The target is a STAS/SEC14 domain-containing protein from Methylobacterium. Its binding site combines a helix, the loop leading into it, a second loop and neighboring strands, which together present both hydrophobic and charged side chains.

Target sequence: MTLSLQPVRIRTESSDEEGRLVLAEGILVAILVRLSSDHGAEAGCWFLEVGFGRLGSPRPAPFLDLAEALTWIAAQDVPSTG

The binder is an antibody Fv with this starting sequence: VH: QVQLQESGPGLVKPSETLSLTCTVSGFSVSLSSWHWVRQAPGKGLEWLGVIYPGGTTKYNTPFTSRLTISVDTSKNQFSLKLSSVTAADTAVYYCARSDDEALDHWGQGTLVTVSS VL: EIVLTQSPDFQSVTPKEKVTITCRASQSVVEFLHWYQQKPDQSPKLLIKHGTTLESGIPSRFSGSGSGTDFTLTINSLEAEDAATYYCQQSYLYPRTFGQGTKLEIK

The prefixes H: and L: mark the binder's heavy and light chains, and target residues have no prefix. Numbering is sequential along each chain. All structures and binding outcomes here are predictions, with no experimental measurements behind them.

At the start, L:F32, L:V30 and L:Y92 cover a hydrophobic patch formed by L5, L66, A67 and L70, while H:Y52 and H:T56 rest against L64. Nearby D65 forms a salt bridge with L:R96, hydrogen bonds with H:Y52 and L:Y94, and touches H:E101. Each step makes one replacement in the parent sequence, meaning the best design so far.

## Step 1: H:E101->Q

In this binder, H:E101->Q is predicted to boost binding. The CDR-H3 glutamate hydrogen bonds to the backbone of L66 but puts a negative charge beside D65. Glutamine still lies against D65 and bonds to the backbones of L66 and A67, so the gain probably reflects lost repulsion and better hydrogen bonding.

Elsewhere, H:L31 meets S37, H:G54 gains a backbone hydrogen bond with A41, and L:Y94 switches its hydrogen bond from D65 to E68. This variant becomes the parent sequence.

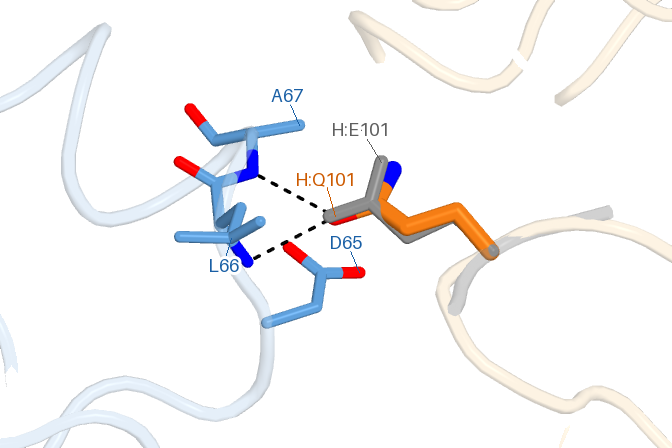
H:E101->Q beside D65, L66 and A67, with the old side chain gray, the new one orange and target residues blue. Throughout, dashed lines are the polar contacts of just the one model drawn; the text goes by what most predictions agree on, which may be fewer bonds.

## Step 2: L:Y92->N

Predicted binding by the L:Y92->N variant surpasses that of the parent sequence. In CDR-L3, tyrosine packs against A67 of the helix, whereas asparagine only grazes it. The H:Y52 hydrogen bond to D65 and the packing of H:T56 on L64 also disappear. These losses do not explain the improvement. The replacement is carried forward.

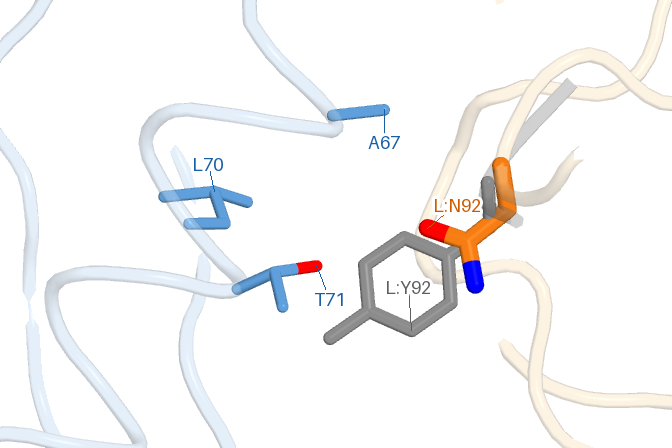
L:Y92->N near A67, L70 and T71.

## Step 3: H:S33->P

Variant H:S33->P shows a computed gain in affinity. Neither residue makes a lasting target contact from this CDR-H1 position. Proline restricts backbone motion and may favor a useful conformation, though the contacts offer no evidence for this. It joins the parent sequence.

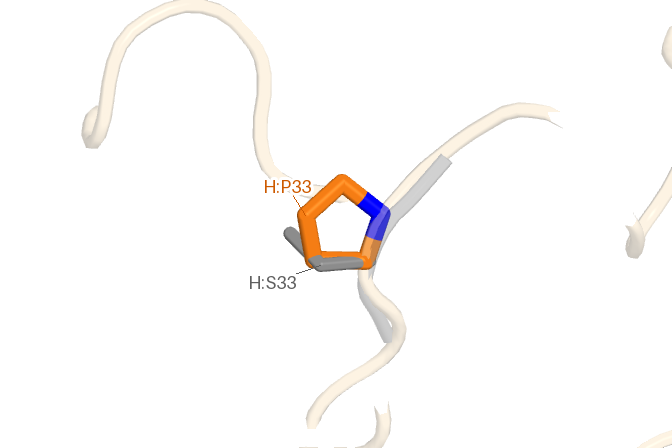
H:S33->P, with no target residue near enough to draw.

## Step 4: H:D100->F

The H:D100->F variant is predicted to be a much weaker binder than the parent sequence. This CDR-H3 aspartate forms a salt bridge with R20, despite lying close to the like-charged E18. Phenylalanine instead packs against E18, R34 and W46, which apparently cannot make up for the lost charge pair. Aspartate stays.

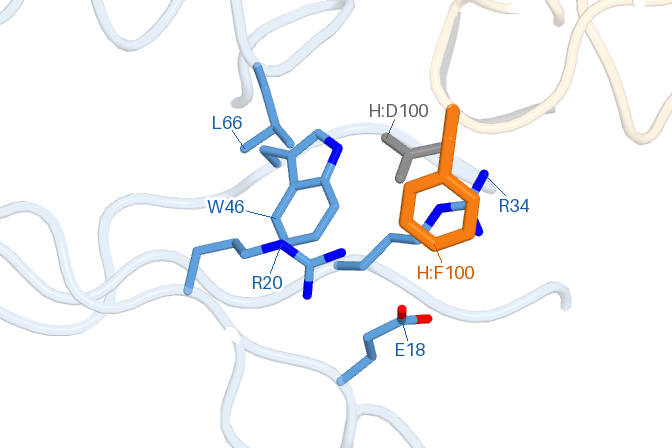
H:D100->F among E18, R20, R34, W46 and L66.

## Step 5: L:Y94->F

The L:Y94->F variant is expected to bind about as well as the parent sequence. Removing the hydroxyl ends the hydrogen bond to E68 and leaves this CDR-L3 residue without a persistent contact. The bond may add little because water can satisfy the same groups. Tyrosine is retained.

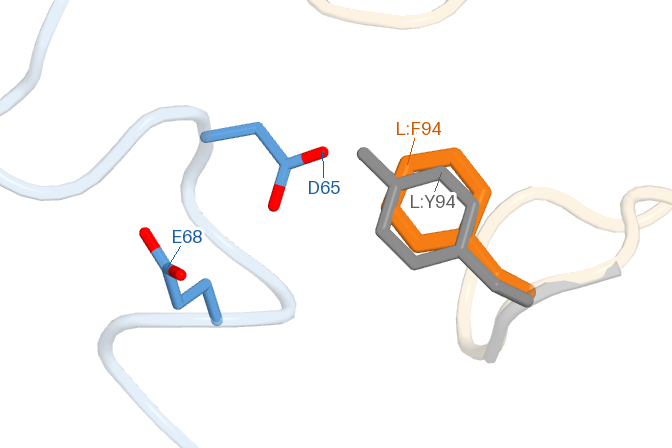
L:Y94->F near D65 and E68.

## Step 6: H:Q101->N

In this binder, H:Q101->N sharply reduces predicted binding. Asparagine, one methylene shorter, still touches D65 and now hydrogen bonds to it, but loses the bonds to the L66 and A67 backbone. H:Y52 also bonds to D65, while H:P53 leaves A41. Glutamine's reach to the start of the helix seems important, and it is kept.

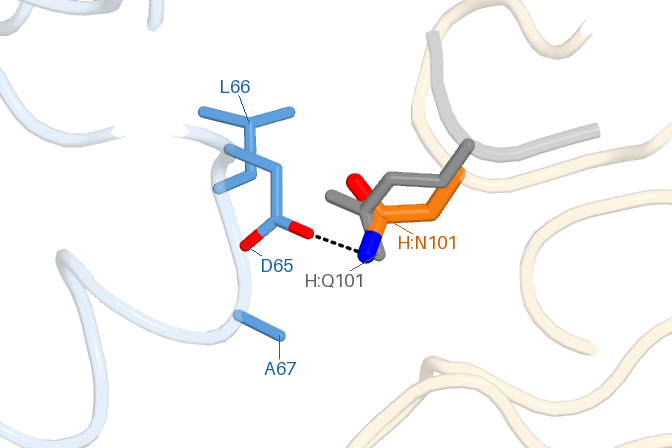
H:Q101->N beside D65, L66 and A67.

## Step 7: H:Y52->R

Modelled binding by the H:Y52->R variant trails far behind that of the parent sequence. Arginine preserves this CDR-H2 contact with L64 and adds a salt bridge to E68, and H:D100 now touches W46. However, the backbone bond between H:G54 and A41 is lost, suggesting that the new charge pair comes at the expense of the loop's fit. Tyrosine stays.

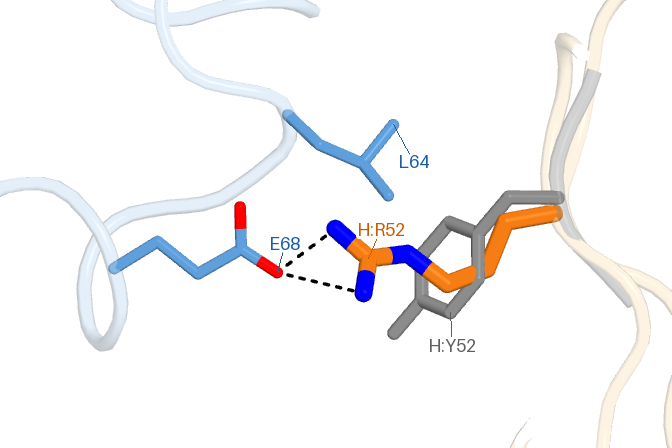
H:Y52->R near L64 and E68, with the old binder superimposed on the new pose.

## Step 8: L:F32->L

Variant L:F32->L shows a large loss in computed affinity. The CDR-L1 phenylalanine spans L5, L66, A67 and L70, while leucine reaches only L66. The hydrogen bonds from H:G54 to A41 and from H:Q101 to A67 also go.

New contacts appear (H:Y52 with D65, H:K58 with E68, and L:V30 with target residue L3) without rescuing the variant. The patch seems to need the breadth of the ring, which is retained.

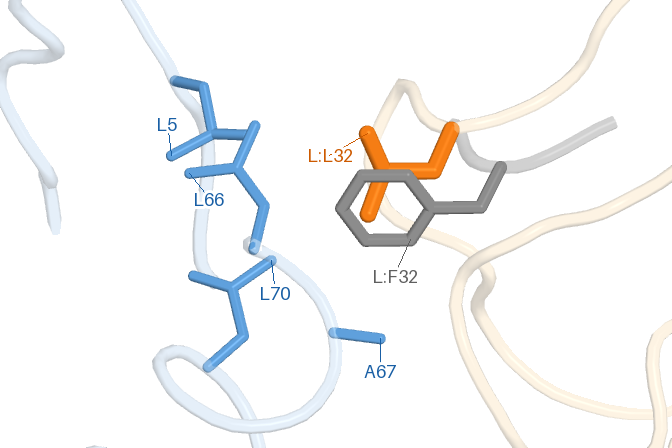
L:F32->L against L5, L66, A67 and L70.

## Step 9: H:L31->I

The H:L31->I variant is essentially no different from the parent sequence in predicted binding. Both isomers rest on S37 from CDR-H1, and isoleucine also touches A43. The extra loop contact brings no evident benefit, so leucine remains.

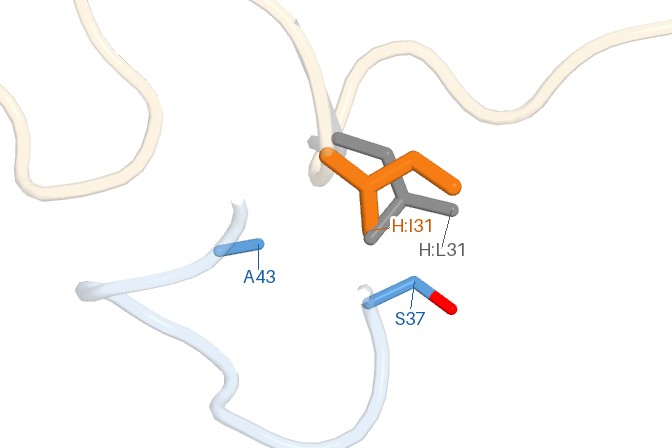
H:L31->I beside S37 and A43.

## Step 10: L:S91->L

The L:S91->L variant is expected to bind far less tightly than the parent sequence. Both residues merely brush A67 from CDR-L3, yet across the interface H:P53 loses contact with A41. Added bulk may disturb how the binder's own loops sit together, although the direct contacts do not show this. Serine is kept.

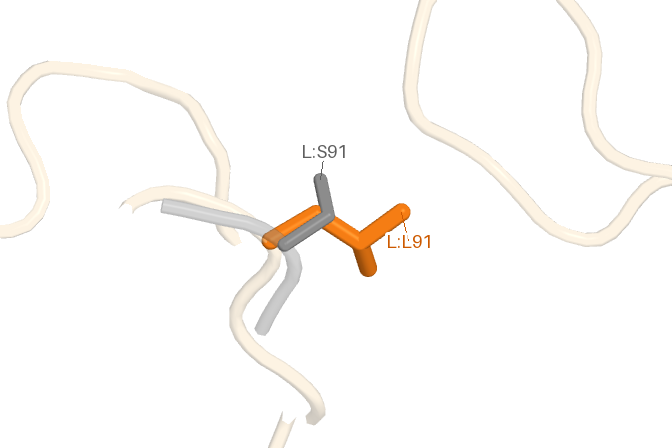
L:S91->L, with no target residue close enough to show.

## Step 11: H:D99->E

In this binder, H:D99->E is predicted to reduce binding. Either acid forms a salt bridge from CDR-H3 to R34 on a target strand, so the contacts leave the loss unexplained. The longer glutamate may pair with poorer geometry or give up more freedom in doing so. Aspartate stays.

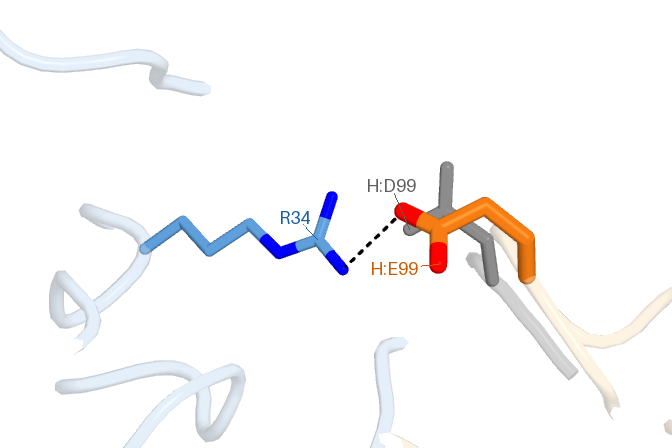
H:D99->E facing R34.

## Step 12: H:P53->L

Computed binding by the H:P53->L variant trails that of the parent sequence. Leucine keeps proline's contact with A41 and adds A43, but H:L31 leaves S37 and H:G54 loses its backbone bond to A41. Proline probably shapes CDR-H2 to match this target loop, and it is retained.

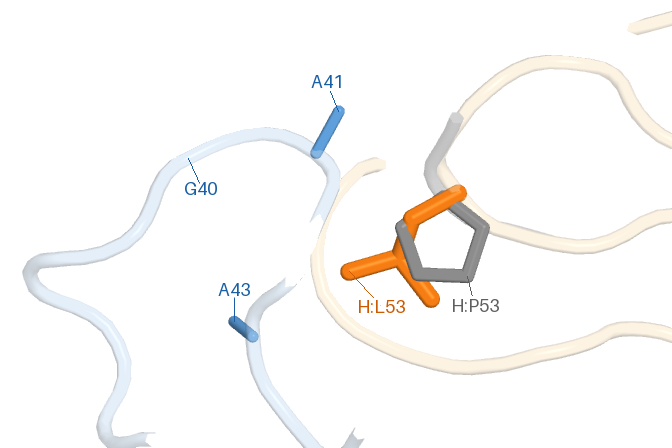
H:P53->L near G40, A41 and A43.

## Step 13: L:S91->M

Variant L:S91->M shows a large predicted loss in affinity. Methionine, like serine, hardly meets A67. H:Y52 gains a hydrogen bond to D65, and H:P53 again parts from A41. A flexible, unbranched chain fares like leucine, which is consistent with limited room. The parent sequence is unchanged.

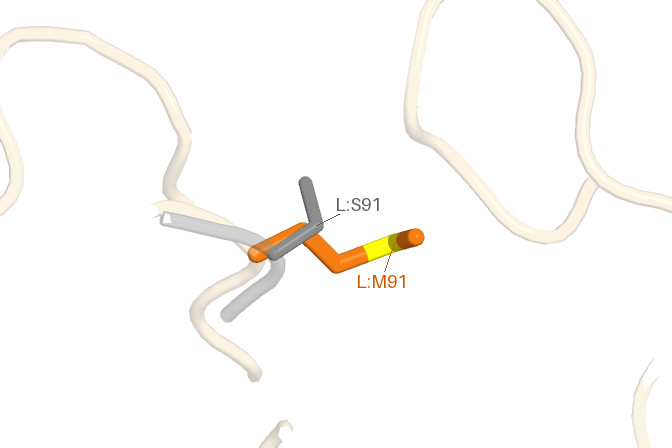
L:S91->M, with no target residue within drawing range.

## Step 14: H:G54->W

The H:G54->W variant is modelled as a far weaker binder than the parent sequence. Glycine in CDR-H2 makes a backbone-to-backbone hydrogen bond with A41. The tryptophan variant cannot be placed reliably on the target, so its contacts are unknown. A bulky indole plausibly blocks the close approach that glycine allows. Glycine stays.

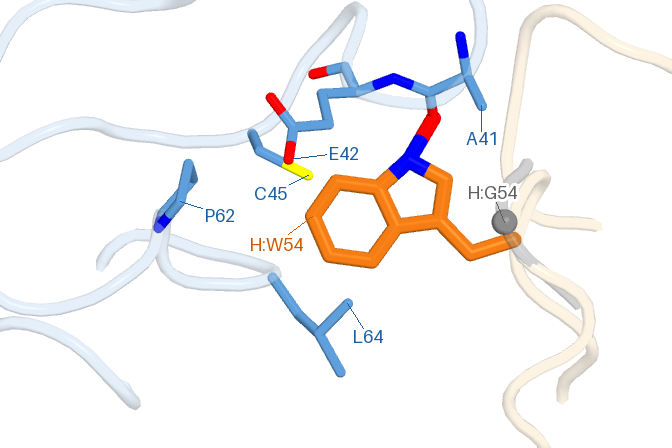
H:G54->W with A41, E42, C45, P62 and L64.

## Step 15: L:S91->R

The L:S91->R variant is expected to bind much less tightly than the parent sequence. Serine skims A67, whereas arginine yields no dependable model of the complex. Its size, its charge or both could be responsible. The replacement is not kept.

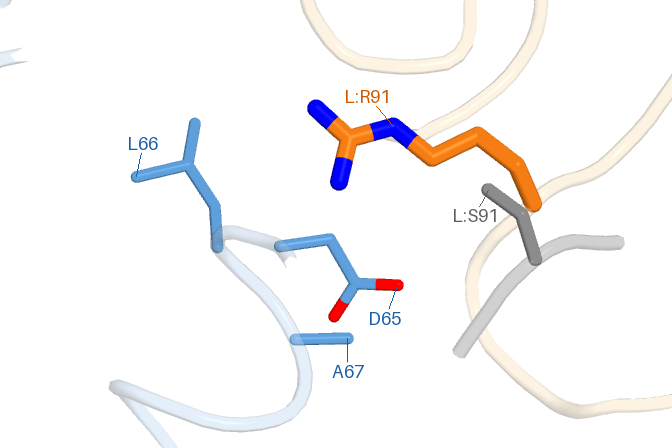
L:S91->R with D65, L66 and A67.

## Step 16: L:S91->Q

In this binder, L:S91->Q reduces predicted binding. Contact with A67 remains marginal, H:Y52 bonds to D65, and H:P53 comes away from A41. These changes match those with methionine, so they do not explain why glutamine costs less. Every replacement tried here is larger than serine and fares worse, which suggests a size limit. Serine remains.

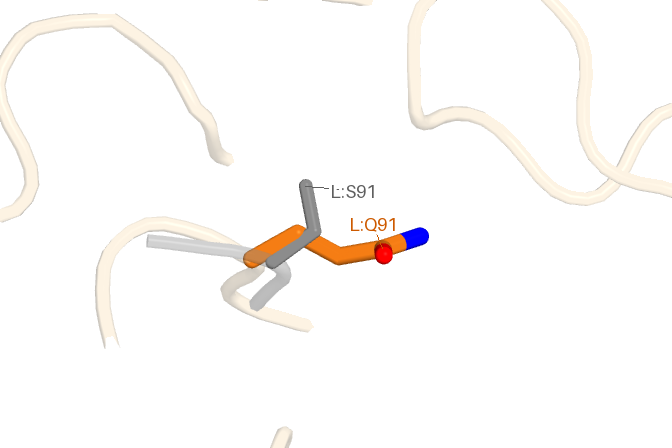
L:S91->Q, with no target residue near enough to appear.

## Step 17: H:T56->V

Predicted binding by the H:T56->V variant resembles that of the parent sequence. Valine exchanges a hydroxyl for a methyl while keeping the branched shape, and both residues make only glancing contact with L64. Polarity seems to matter little at this CDR-H2 position. Threonine is kept.

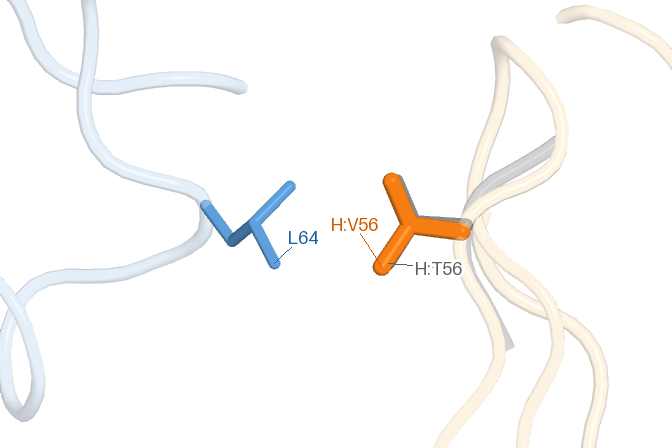
H:T56->V beside L64.

## Step 18: H:D99->W

Variant H:D99->W shows a steep loss in computed affinity. Tryptophan lies against R34 but cannot form aspartate's salt bridge. H:D100 picks up a bridge to R34, and H:P53 loses A41. The neighboring acid apparently cannot compensate for a large neutral ring at this position, so aspartate stays.

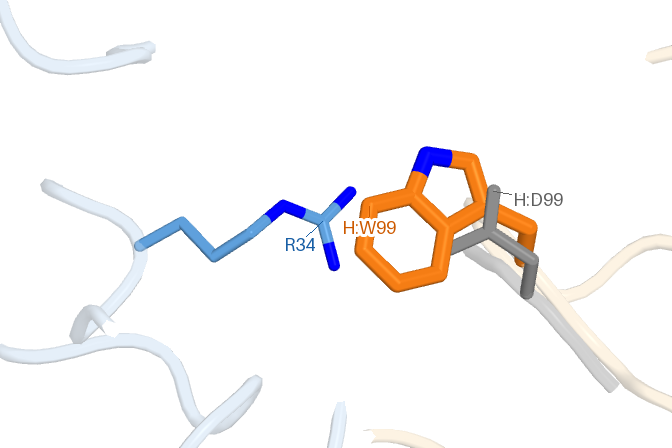
H:D99->W next to R34.

## The resulting design and what the target favors

The best design carries H:E101->Q, L:Y92->N and H:S33->P. It is predicted to bind far better than the starting design, and its interface is modelled with confidence.

Final sequence: VH: QVQLQESGPGLVKPSETLSLTCTVSGFSVSLSPWHWVRQAPGKGLEWLGVIYPGGTTKYNTPFTSRLTISVDTSKNQFSLKLSSVTAADTAVYYCARSDDQALDHWGQGTLVTVSS VL: EIVLTQSPDFQSVTPKEKVTITCRASQSVVEFLHWYQQKPDQSPKLLIKHGTTLESGIPSRFSGSGSGTDFTLTINSLEAEDAATYYCQQSNLYPRTFGQGTKLEIK

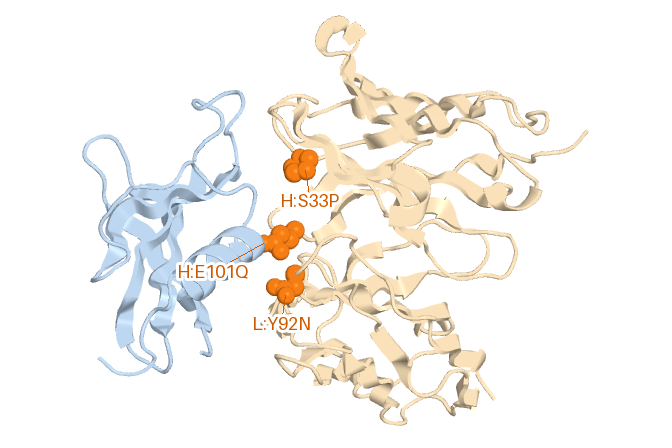
The whole final complex, with the target pale blue, the binder pale orange and side chains that differ from the start as orange spheres.

Around the helix, the predictions favor a broad aromatic ring at L:F32 to cover L5, L66, A67 and L70, with L:E31 also touching L5. Beside D65, which pairs with L:R96, they favor a neutral amide at H:Q101 that is long enough to reach the L66 and A67 backbone. On the strands, they favor aspartates at H:D99 and H:D100, paired with R34 and R20 respectively.

Against the target's loops, the preferred arrangement has H:Y52 on L64, proline and glycine at H:P53 and H:G54 close to A41, and leucine or isoleucine at H:L31 on S37. The predictions also favor H:P33, L:N92 and the small L:S91, although these make little or no target contact. The hydroxyls of L:Y94 and H:T56 appear dispensable.

The predictions argue against an acid beside D65, aromatic rings in place of the salt-bridging aspartates, smaller side chains at L:F32 or H:Q101, and added bulk at L:S91 or H:G54. They also disfavor arginine at H:Y52 and leucine at H:P53, where a new side-chain contact comes with the loss of the backbone bond to A41.